# Reading an antibody interface on SdhE, one swap at a time

An arginine sits at the centre of this site on SdhE, the FAD assembly factor from Paracoccaceae. It is long, positively charged and within reach of both antibody chains, so it can pair with acids and lie against aromatic rings. Around it are a tryptophan, several acids and a greasy patch that continues into the C-terminal tail. The binder is an antibody Fv, with its heavy chain (HC) and light chain (LC) numbered sequentially. Structures and binding effects alike are computed, not measured; each verdict rests on how a structure prediction model scored the interface.

Target, SdhE: MDSVFATGVAAAAPEASDRLKRLRLRCWRRGTREMDLILGPYADGPLGELDPDALDEFERLIEAEDQDLYRWVSAQAAPPPDLAPAVLRIRAHLGVG

Starting design, VH then VL: VH: EVQLQESGPSLVKPSQTLSLTCSVTGDSVTDGYWSWIRKFPGNKLEYMGYIASSGSTYYHPSLKSRISITRDTSKNQYYLQLNSVTTEDTATYYCASLTGAVWGAGTTVTVSS VL: DIVLTQSPATLSVTPGDSVSLSCRASQSVDFLFHWYQQKSHESPRLLIKYGSKLESGIPSRFSGSGSGTDFTLSINSVETEDFGMYFCQQLGSLPDTFGGGTKLEIK

A model of the two together, with the target as the first chain:
Amino acid sequence: MDSVFATGVAAAAPEASDRLKRLRLRCWRRGTREMDLILGPYADGPLGELDPDALDEFERLIEAEDQDLYRWVSAQAAPPPDLAPAVLRIRAHLGVG
Amino acid sequence: EVQLQESGPSLVKPSQTLSLTCSVTGDSVTDGYWSWIRKFPGNKLEYMGYIASSGSTYYHPSLKSRISITRDTSKNQYYLQLNSVTTEDTATYYCASLTGAVWGAGTTVTVSS
Amino acid sequence: DIVLTQSPATLSVTPGDSVSLSCRASQSVDFLFHWYQQKSHESPRLLIKYGSKLESGIPSRFSGSGSGTDFTLSINSVETEDFGMYFCQQLGSLPDTFGGGTKLEIK
Repeated sequence: MDSVFATGVAAAAPEASDRLKRLRLRCWRRGTREMDLILGPYADGPLGELDPDALDEFERLIEAEDQDLYRWVSAQAAPPPDLAPAVLRIRAHLGVG
Repeated sequence: EVQLQESGPSLVKPSQTLSLTCSVTGDSVTDGYWSWIRKFPGNKLEYMGYIASSGSTYYHPSLKSRISITRDTSKNQYYLQLNSVTTEDTATYYCASLTGAVWGAGTTVTVSS
Repeated sequence: DIVLTQSPATLSVTPGDSVSLSCRASQSVDFLFHWYQQKSHESPRLLIKYGSKLESGIPSRFSGSGSGTDFTLSINSVETEDFGMYFCQQLGSLPDTFGGGTKLEIK
């Protein structure tokens, strides 16, 4: 089922590659400069290293409004518990909190 | 590896238009944000503006009446146009990614009669 | 516009010294803040992003700290290649602004 993880090769399966490309585009084109500055570089690097469950968490996270998302990743507010792992990974990428 | 290189005239006369090109290699000009920044004599840096992934632009308010930033996706280039230049526009002009991770080598433009 | 005030304007040191450079913003920029080095006849080189994150390929003797209005760049045991200009940049409020620079020079 999850053959990408079993191969020891970065997630290069055609469907996973398309998913990452779409997520990268969503991260660079959110429409607020501050969020693009944070999520764009994250999507260009760390995002491609996430396992499928972590990638699912990230995809749910970026459905949030930019105001909430910014406050969570900048450590100005606590995220919802189910999104906390994804937020903490982004905070680590930024060197925040 | 992403690389940026500025090109254009080194001398422009007052009241003319300064036109510069930034050639982007190793990435698409439609991915990310692409900036123009200049450094005046005396080491003062000024952020001039950007063109975003979407094609939307931002311009420094002091330049807004005379600046334009555009791109050509088929050539993978983006451009600076600065109208009605004066000697105060003499500077080294850089193209750069928004993150500041990549800068061109810079091109020195002198505005002189 | 947010004004960035760098101090000192010039810092004269001997290789092996450890130094700190200051940049103070006129209002909070949160963590949207970068440090650059620029040597003579070169373009700026990103050292520290987001206030404290070391850029890939930059020696670990460089570090950044601070948030909000007060930011510090530290160089542990200055090497001869470190002499040059250092600039701070805020990206928290458009237009982006830069500090006036600190010149790091040999004593």

The central arginine is target Arg33. In the starting design, LC Asp96 formed a salt bridge with it, the backbone of LC Leu91 hydrogen-bonded to it, and HC Tyr33, HC Tyr50 and LC Leu94 packed around it. Each variant below was compared with the reference, meaning the best design so far.

## HC Asp31 to Ser, with LC Gly92 to Leu

HC Asp31, in CDR-H1, had no steady contact with the target. LC Gly92, in CDR-L3, only grazed target Glu34. Together, the swaps were expected to enhance affinity, and the variant became the reference. HC Ser31 now lightly touched target Trp28, and LC Leu92 brushed target Arg33 and Tyr70, while LC Asp30 lost a hydrogen bond to target Gln76. Such small changes do not explain the gain, and the pair leaves its source open.

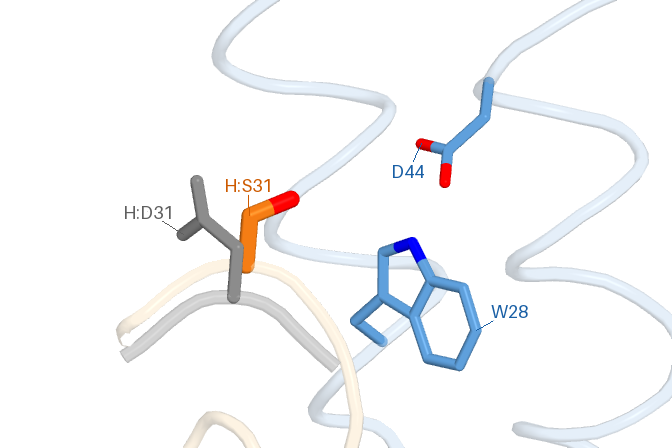
HC Asp31 to Ser, drawn with target Trp28 and Asp44; the old side chain is gray, the new one orange and the target residues blue. Each close-up shows one of several predicted models, with close polar atoms joined by dashes; only those that persist from model to model count as bonds in the text.

## LC Asp30 to Asn, with LC Phe31 to His

Both residues sit in CDR-L1. LC Asp30 hydrogen-bonded to target Tyr70, and LC Phe31 was buried among target Ile38, Tyr70, Ser74, Leu94 and Val96. This variant was expected to reduce affinity greatly, so the reference stood. The model could not place either new side chain dependably, leaving no contacts to read. Histidine is more polar than phenylalanine and may suit the greasy pocket poorly, but the loss cannot be assigned to one swap.

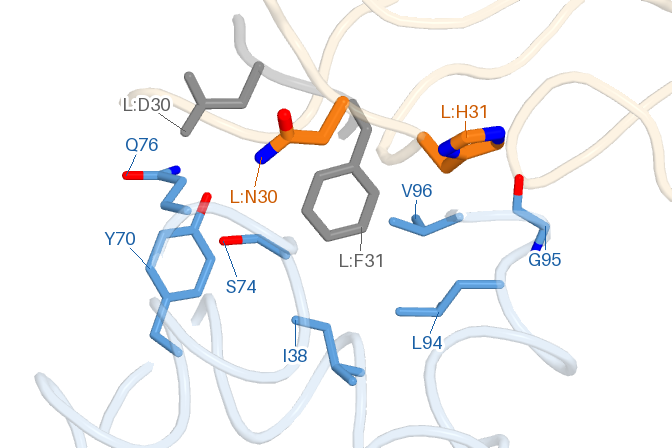
LC Phe31 to His and LC Asp30 to Asn, drawn with target Ile38, Tyr70, Ser74, Gln76, Leu94, Gly95 and Val96.

## HC Ser31 to Phe, with HC Gly32 to Gln

These CDR-H1 neighbors both made only light contact with target Trp28. Lengthening them together was expected to enhance affinity, and the variant became the new reference. HC Phe31 lay against target Arg24 and Leu25, HC Gln32 covered Trp28, and the backbone of LC Leu92 gained a hydrogen bond to target Arg33. The likely reason is the extra surface buried by two larger side chains, though their shares are unknown.

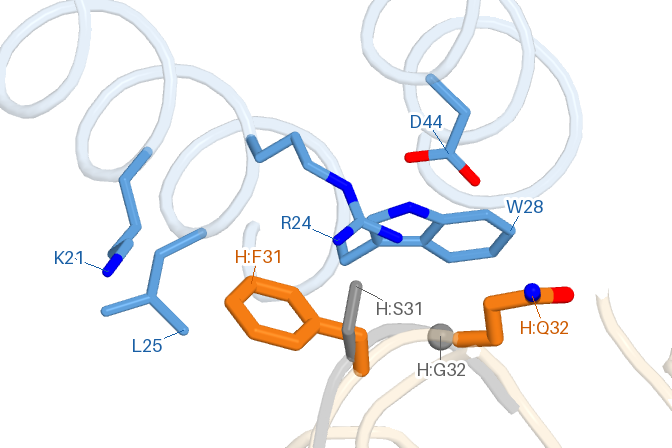
HC Ser31 to Phe and HC Gly32 to Gln, drawn with target Lys21, Arg24, Leu25, Trp28 and Asp44.

## HC Phe31 to Ser, with HC Ser54 to Asp

The first swap took away the ring resting on target Arg24 and Leu25. The second changed a CDR-H2 residue that just reached target Arg29. Affinity was expected to stay about the same, and the reference was kept. HC Ser31 returned to a light touch on Trp28, and HC Asp54 still only skimmed Arg29. Elsewhere, LC Phe31 lost its packing on target Tyr70 and LC Lys53 its hydrogen bond to the backbone of target Ala92, but HC Asp27 no longer sat near the like-charged target Asp44. Perhaps an acid near Arg29 offset the lost ring; the pair cannot settle it.

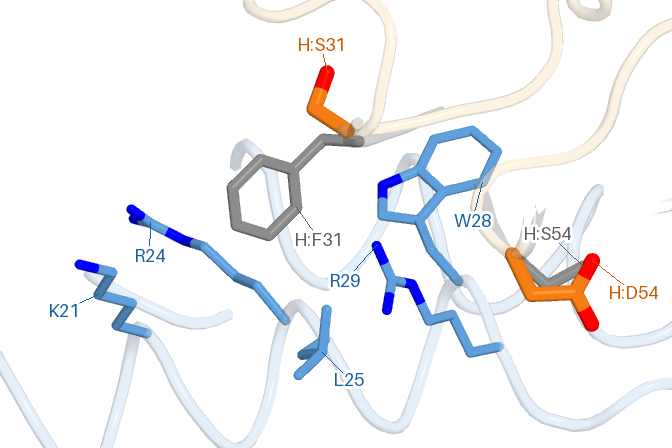
HC Phe31 to Ser and HC Ser54 to Asp, drawn with target Lys21, Arg24, Leu25, Trp28 and Arg29.

## HC Thr30 to Ile, with HC Tyr33 to Lys

The backbone of HC Thr30 hydrogen-bonded to target Arg29. HC Tyr33 lay across target Trp28, Arg33 and Asp36, with a hydrogen bond to Asp36. The double variant was expected to reduce affinity greatly and was set aside. HC Lys33 did form a salt bridge with Asp36 and kept its packing on Trp28, but it no longer packed on Arg33. HC Tyr50 also came away from Arg33, HC Ser53 lost packing on Trp28 and Arg29, and HC Ile30 merely grazed Leu25. A positive charge near Arg33 is a plausible cost, although HC Ile30 may share the blame.

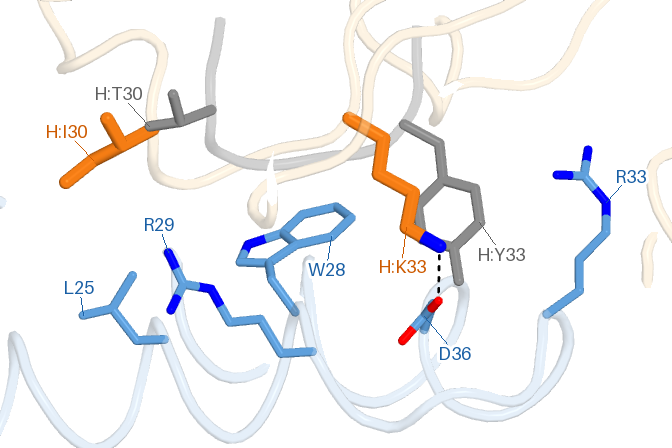
HC Tyr33 to Lys and HC Thr30 to Ile, drawn with target Leu25, Trp28, Arg29, Arg33 and Asp36.

## HC Tyr33 to Leu

Here the same tyrosine, with its contacts to target Trp28, Arg33 and Asp36, was changed alone. The swap was expected to reduce affinity, and the reference did not change. HC Leu33 packed only on Arg33, HC Ser53 lost its packing on Arg29, and LC Leu92 lost its backbone hydrogen bond to Arg33. Leucine has neither an aromatic ring nor a polar group, which probably explains why the contacts with Trp28 and Asp36 disappeared.

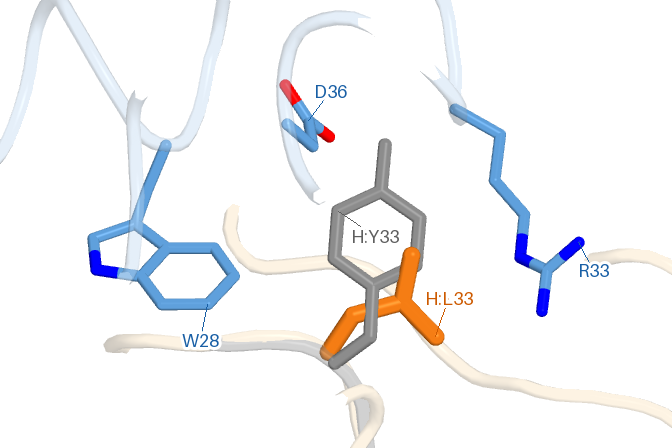
HC Tyr33 to Leu, drawn with target Trp28, Arg33 and Asp36.

## HC Tyr33 to Trp, with LC Lys53 to Asn

HC Tyr33 had the contacts just described. LC Lys53, in CDR-L2, hydrogen-bonded to the backbone of target Ala92 and packed on His93 and Leu94. A large reduction in affinity was expected, and the variant was not carried forward. HC Trp33 kept every contact of the tyrosine and added a hydrogen bond to the backbone of Trp28. HC Ser53 exchanged its contacts with Arg29 for a hydrogen bond to that same backbone, and LC Leu92 again lost its bond to Arg33. LC Asn53 hydrogen-bonded to the backbone of His93 but lost the packing, perhaps because it is shorter. The contacts do not account for so large a drop.

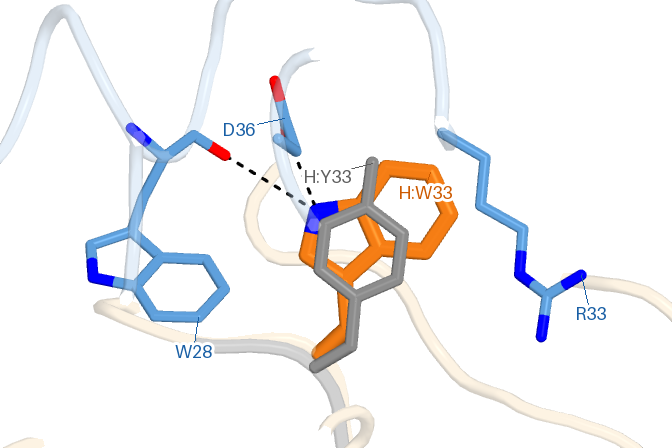
HC Tyr33 to Trp, drawn with target Trp28, Arg33 and Asp36.

## HC Gln32 to Val

HC Gln32 packed on target Trp28. Replacing it with valine was expected to reduce affinity, so glutamine stayed in the reference. HC Val32 still packed on Trp28, but HC Tyr33 lost its packing on Arg33 and HC Ser53 its packing on Trp28. HC Asp27 also moved away from the like-charged Asp44, which should not hurt. Valine's smaller, nonpolar side chain may support the neighboring residues less well.

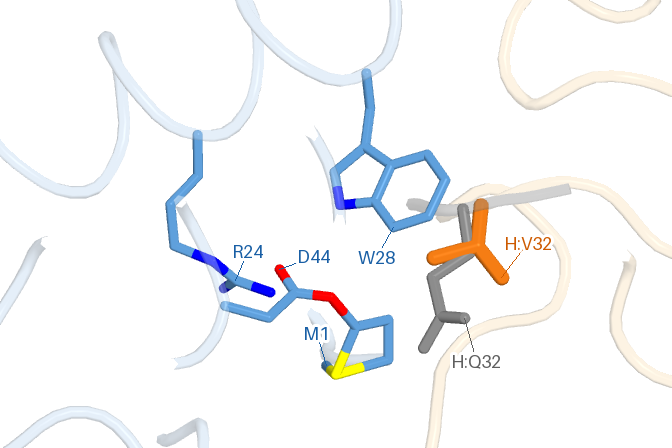
HC Gln32 to Val, drawn with target Met1, Arg24, Trp28 and Asp44.

## HC Tyr33 to Asp, with LC Leu32 to Ile

HC Tyr33 still bridged target Trp28, Arg33 and Asp36, while LC Leu32 packed on target Glu34. Changing both was expected to reduce affinity greatly, and the reference held. HC Asp33 touched Trp28 but sat close to Asp36, acid beside acid. LC Ile32 only skimmed Leu37, Ile38 and Tyr70, and LC Phe31 lost its packing on Ile38. Charge repulsion at Asp36 is a likely contributor, with the share due to LC Ile32 unknown.

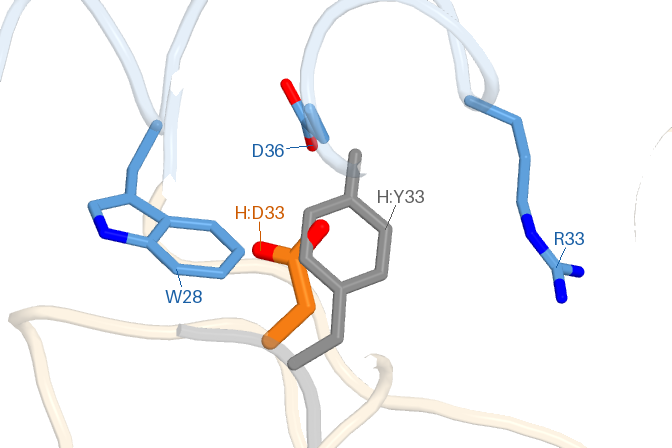
HC Tyr33 to Asp, drawn with target Trp28, Arg33 and Asp36.

## LC Ser52 to Tyr, with LC Asp96 to Trp

LC Ser52, in CDR-L2, hydrogen-bonded to the backbone of target Gly95, and LC Asp96 held its salt bridge with target Arg33. The paired variant was expected to reduce affinity greatly and went no further. Neither new side chain had a reliable modelled position. Tryptophan cannot replace the acid's charge, a probable part of the loss, but the bulky LC Tyr52 could matter too.

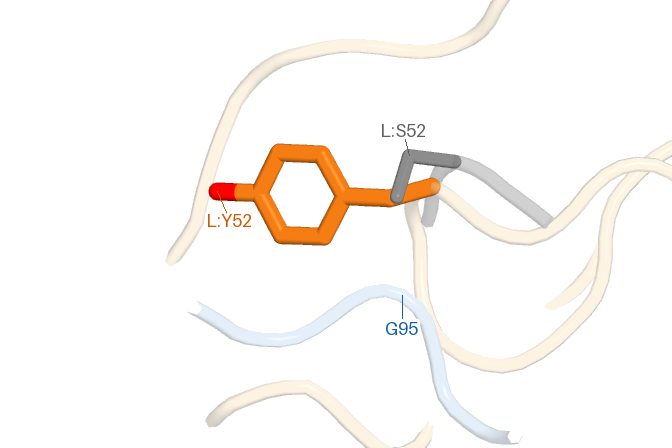
LC Ser52 to Tyr, drawn with target Gly95.

## LC Ser52 to Asp

This time LC Ser52, with its hydrogen bond to the backbone of Gly95, was changed alone. Affinity was expected to fall greatly, and serine was retained. LC Asp52 made only faint contact with target Leu94 and Gly95, and LC Lys53 lost its hydrogen bond to the backbone of Ala92. The larger, charged side chain apparently could not replace serine's small hydroxyl.

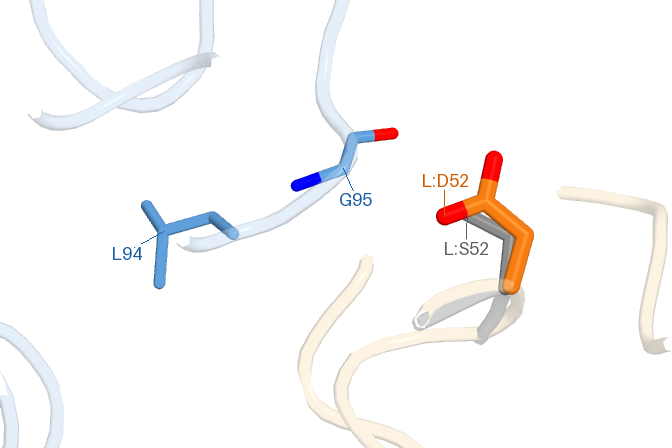
LC Ser52 to Asp, drawn with target Leu94 and Gly95.

## HC Tyr50 to Ile, with HC Leu98 to Asp

HC Tyr50, in CDR-H2, packed on target Arg33. HC Leu98, in CDR-H3, packed on Arg33 and Leu37. The combination was expected to reduce affinity, leaving the reference in place. HC Asp98 formed a salt bridge with Arg33 and still packed on Leu37, whereas HC Ile50 barely reached Arg33. HC Ser53 swapped its contacts with Arg29 for a hydrogen bond to the backbone of Trp28. Losing the aromatic ring beside Arg33 may have hurt, but this pair alone cannot show which swap did.

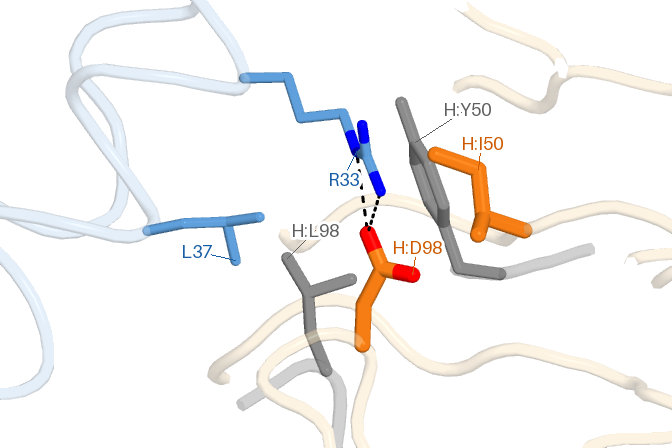
HC Leu98 to Asp and HC Tyr50 to Ile, drawn with target Arg33 and Leu37.

## LC Tyr50 to Leu, with LC Asp96 to Trp

LC Tyr50, in CDR-L2, hydrogen-bonded to the backbone of target Leu37 and packed on Leu94; LC Asp96 was again the salt-bridge partner of Arg33. A large reduction in affinity was expected, and the variant was dropped. The model gave no trustworthy placement for either replacement. The lost charge at LC 96 is again a reasonable suspect, but LC Leu50 cannot be cleared.

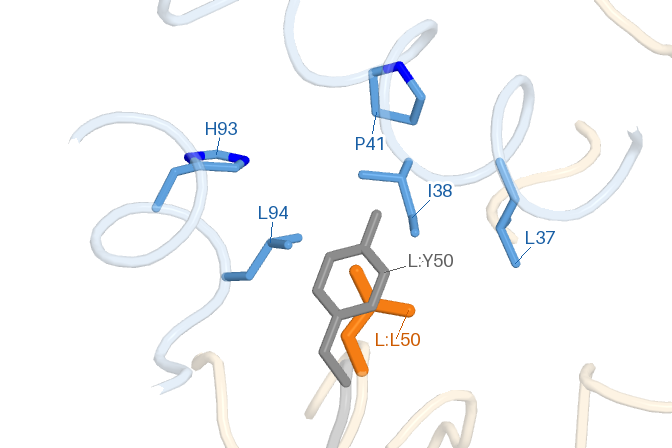
LC Tyr50 to Leu, drawn with target Leu37, Ile38, Pro41, His93 and Leu94.

## LC Tyr50 to Phe

This swap removed only the hydroxyl of LC Tyr50, and with it the hydrogen bond to the backbone of Leu37. Affinity was expected to be essentially unchanged, and the reference kept its tyrosine. LC Phe50 packed on Leu37 and Leu94, although LC Leu92 lost its backbone hydrogen bond to Arg33. The retained aromatic ring probably compensated for the missing hydroxyl.

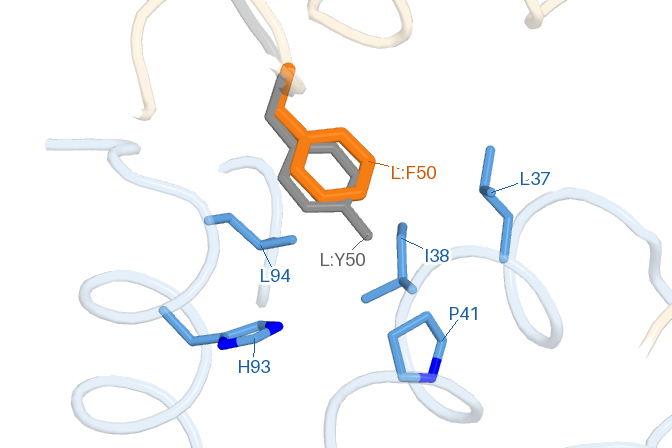
LC Tyr50 to Phe, drawn with target Leu37, Ile38, Pro41, His93 and Leu94.

## HC Leu98 to Asp

HC Leu98 packed on target Arg33 and Leu37, and was now changed with HC Tyr50 left intact. The swap was expected to enhance affinity, and the variant became the reference. HC Asp98 formed a salt bridge with Arg33 while still packing on Leu37. HC Tyr33 gained packing on Leu37, and HC Tyr47 a hydrogen bond to Arg33; LC Leu91 lost its packing on Leu37 and LC Leu92 its bond to Arg33. Opposite charge is the likely reason. Comparison with the earlier pair suggests that HC Ile50 was what made that combination worse.

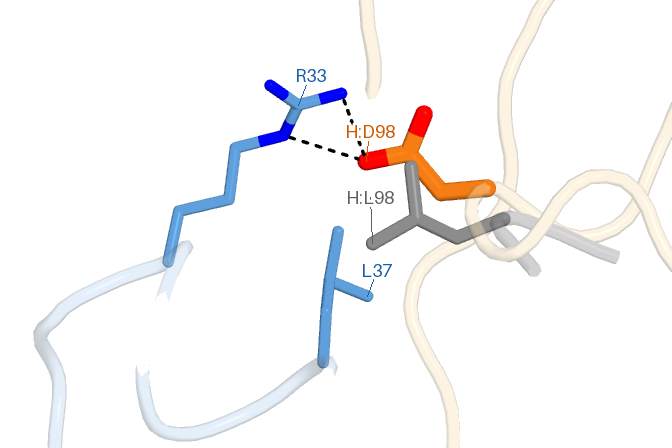
HC Leu98 to Asp, drawn with target Arg33 and Leu37.

## The final design

The last reference was the best overall. It differs from the start by HC Asp31 to Phe, HC Gly32 to Gln, HC Leu98 to Asp and LC Gly92 to Leu, and is expected to have greatly enhanced affinity relative to the start.

Final design, VH then VL: VH: EVQLQESGPSLVKPSQTLSLTCSVTGDSVTFQYWSWIRKFPGNKLEYMGYIASSGSTYYHPSLKSRISITRDTSKNQYYLQLNSVTTEDTATYYCASDTGAVWGAGTTVTVSS VL: DIVLTQSPATLSVTPGDSVSLSCRASQSVDFLFHWYQQKSHESPRLLIKYGSKLESGIPSRFSGSGSGTDFTLSINSVETEDFGMYFCQQLLSLPDTFGGGTKLEIK

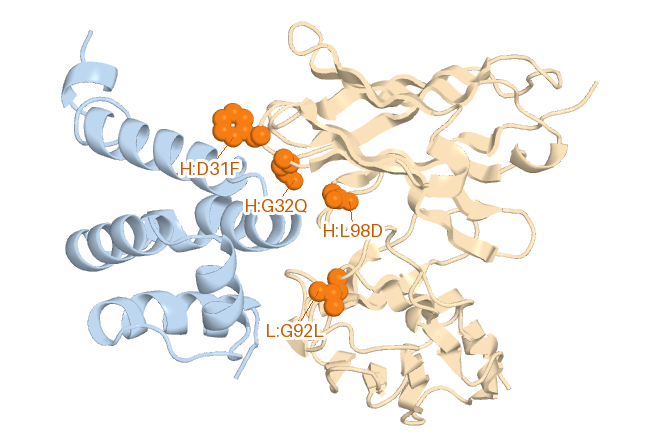
The whole final complex, with the target pale blue, the binder pale orange and the side chains that differ from the start as orange spheres.

## What this target wants from a binder

The predictions favor surrounding target Arg33 with acids and aromatic rings. Aspartate at HC 98 has the clearest support, and tyrosine at HC 50 appears worth keeping beside it. LC Asp96 also pairs with Arg33; both variants that replaced it with tryptophan fared far worse, though each carried a second swap.

At HC 33, tyrosine suits the space between Trp28, Arg33 and Asp36. Leucine was worse by itself; lysine, aspartate and tryptophan fared far worse, but only alongside other changes. At HC 32, glutamine is favored over valine. The benefit of phenylalanine at HC 31 is less certain, since serine did equally well when HC Asp54 came with it.

On the light chain, LC 52 calls for a small, uncharged serine; aspartate there was strongly disfavored. LC 50 needs an aromatic ring more than a hydroxyl. The greasy LC Phe31 and the long LC Lys53 are sensible to preserve, although neither was tested alone. Above all, the predictions advise against placing an acid beside Asp36, and against trading away Arg33's partners without replacing what they provide.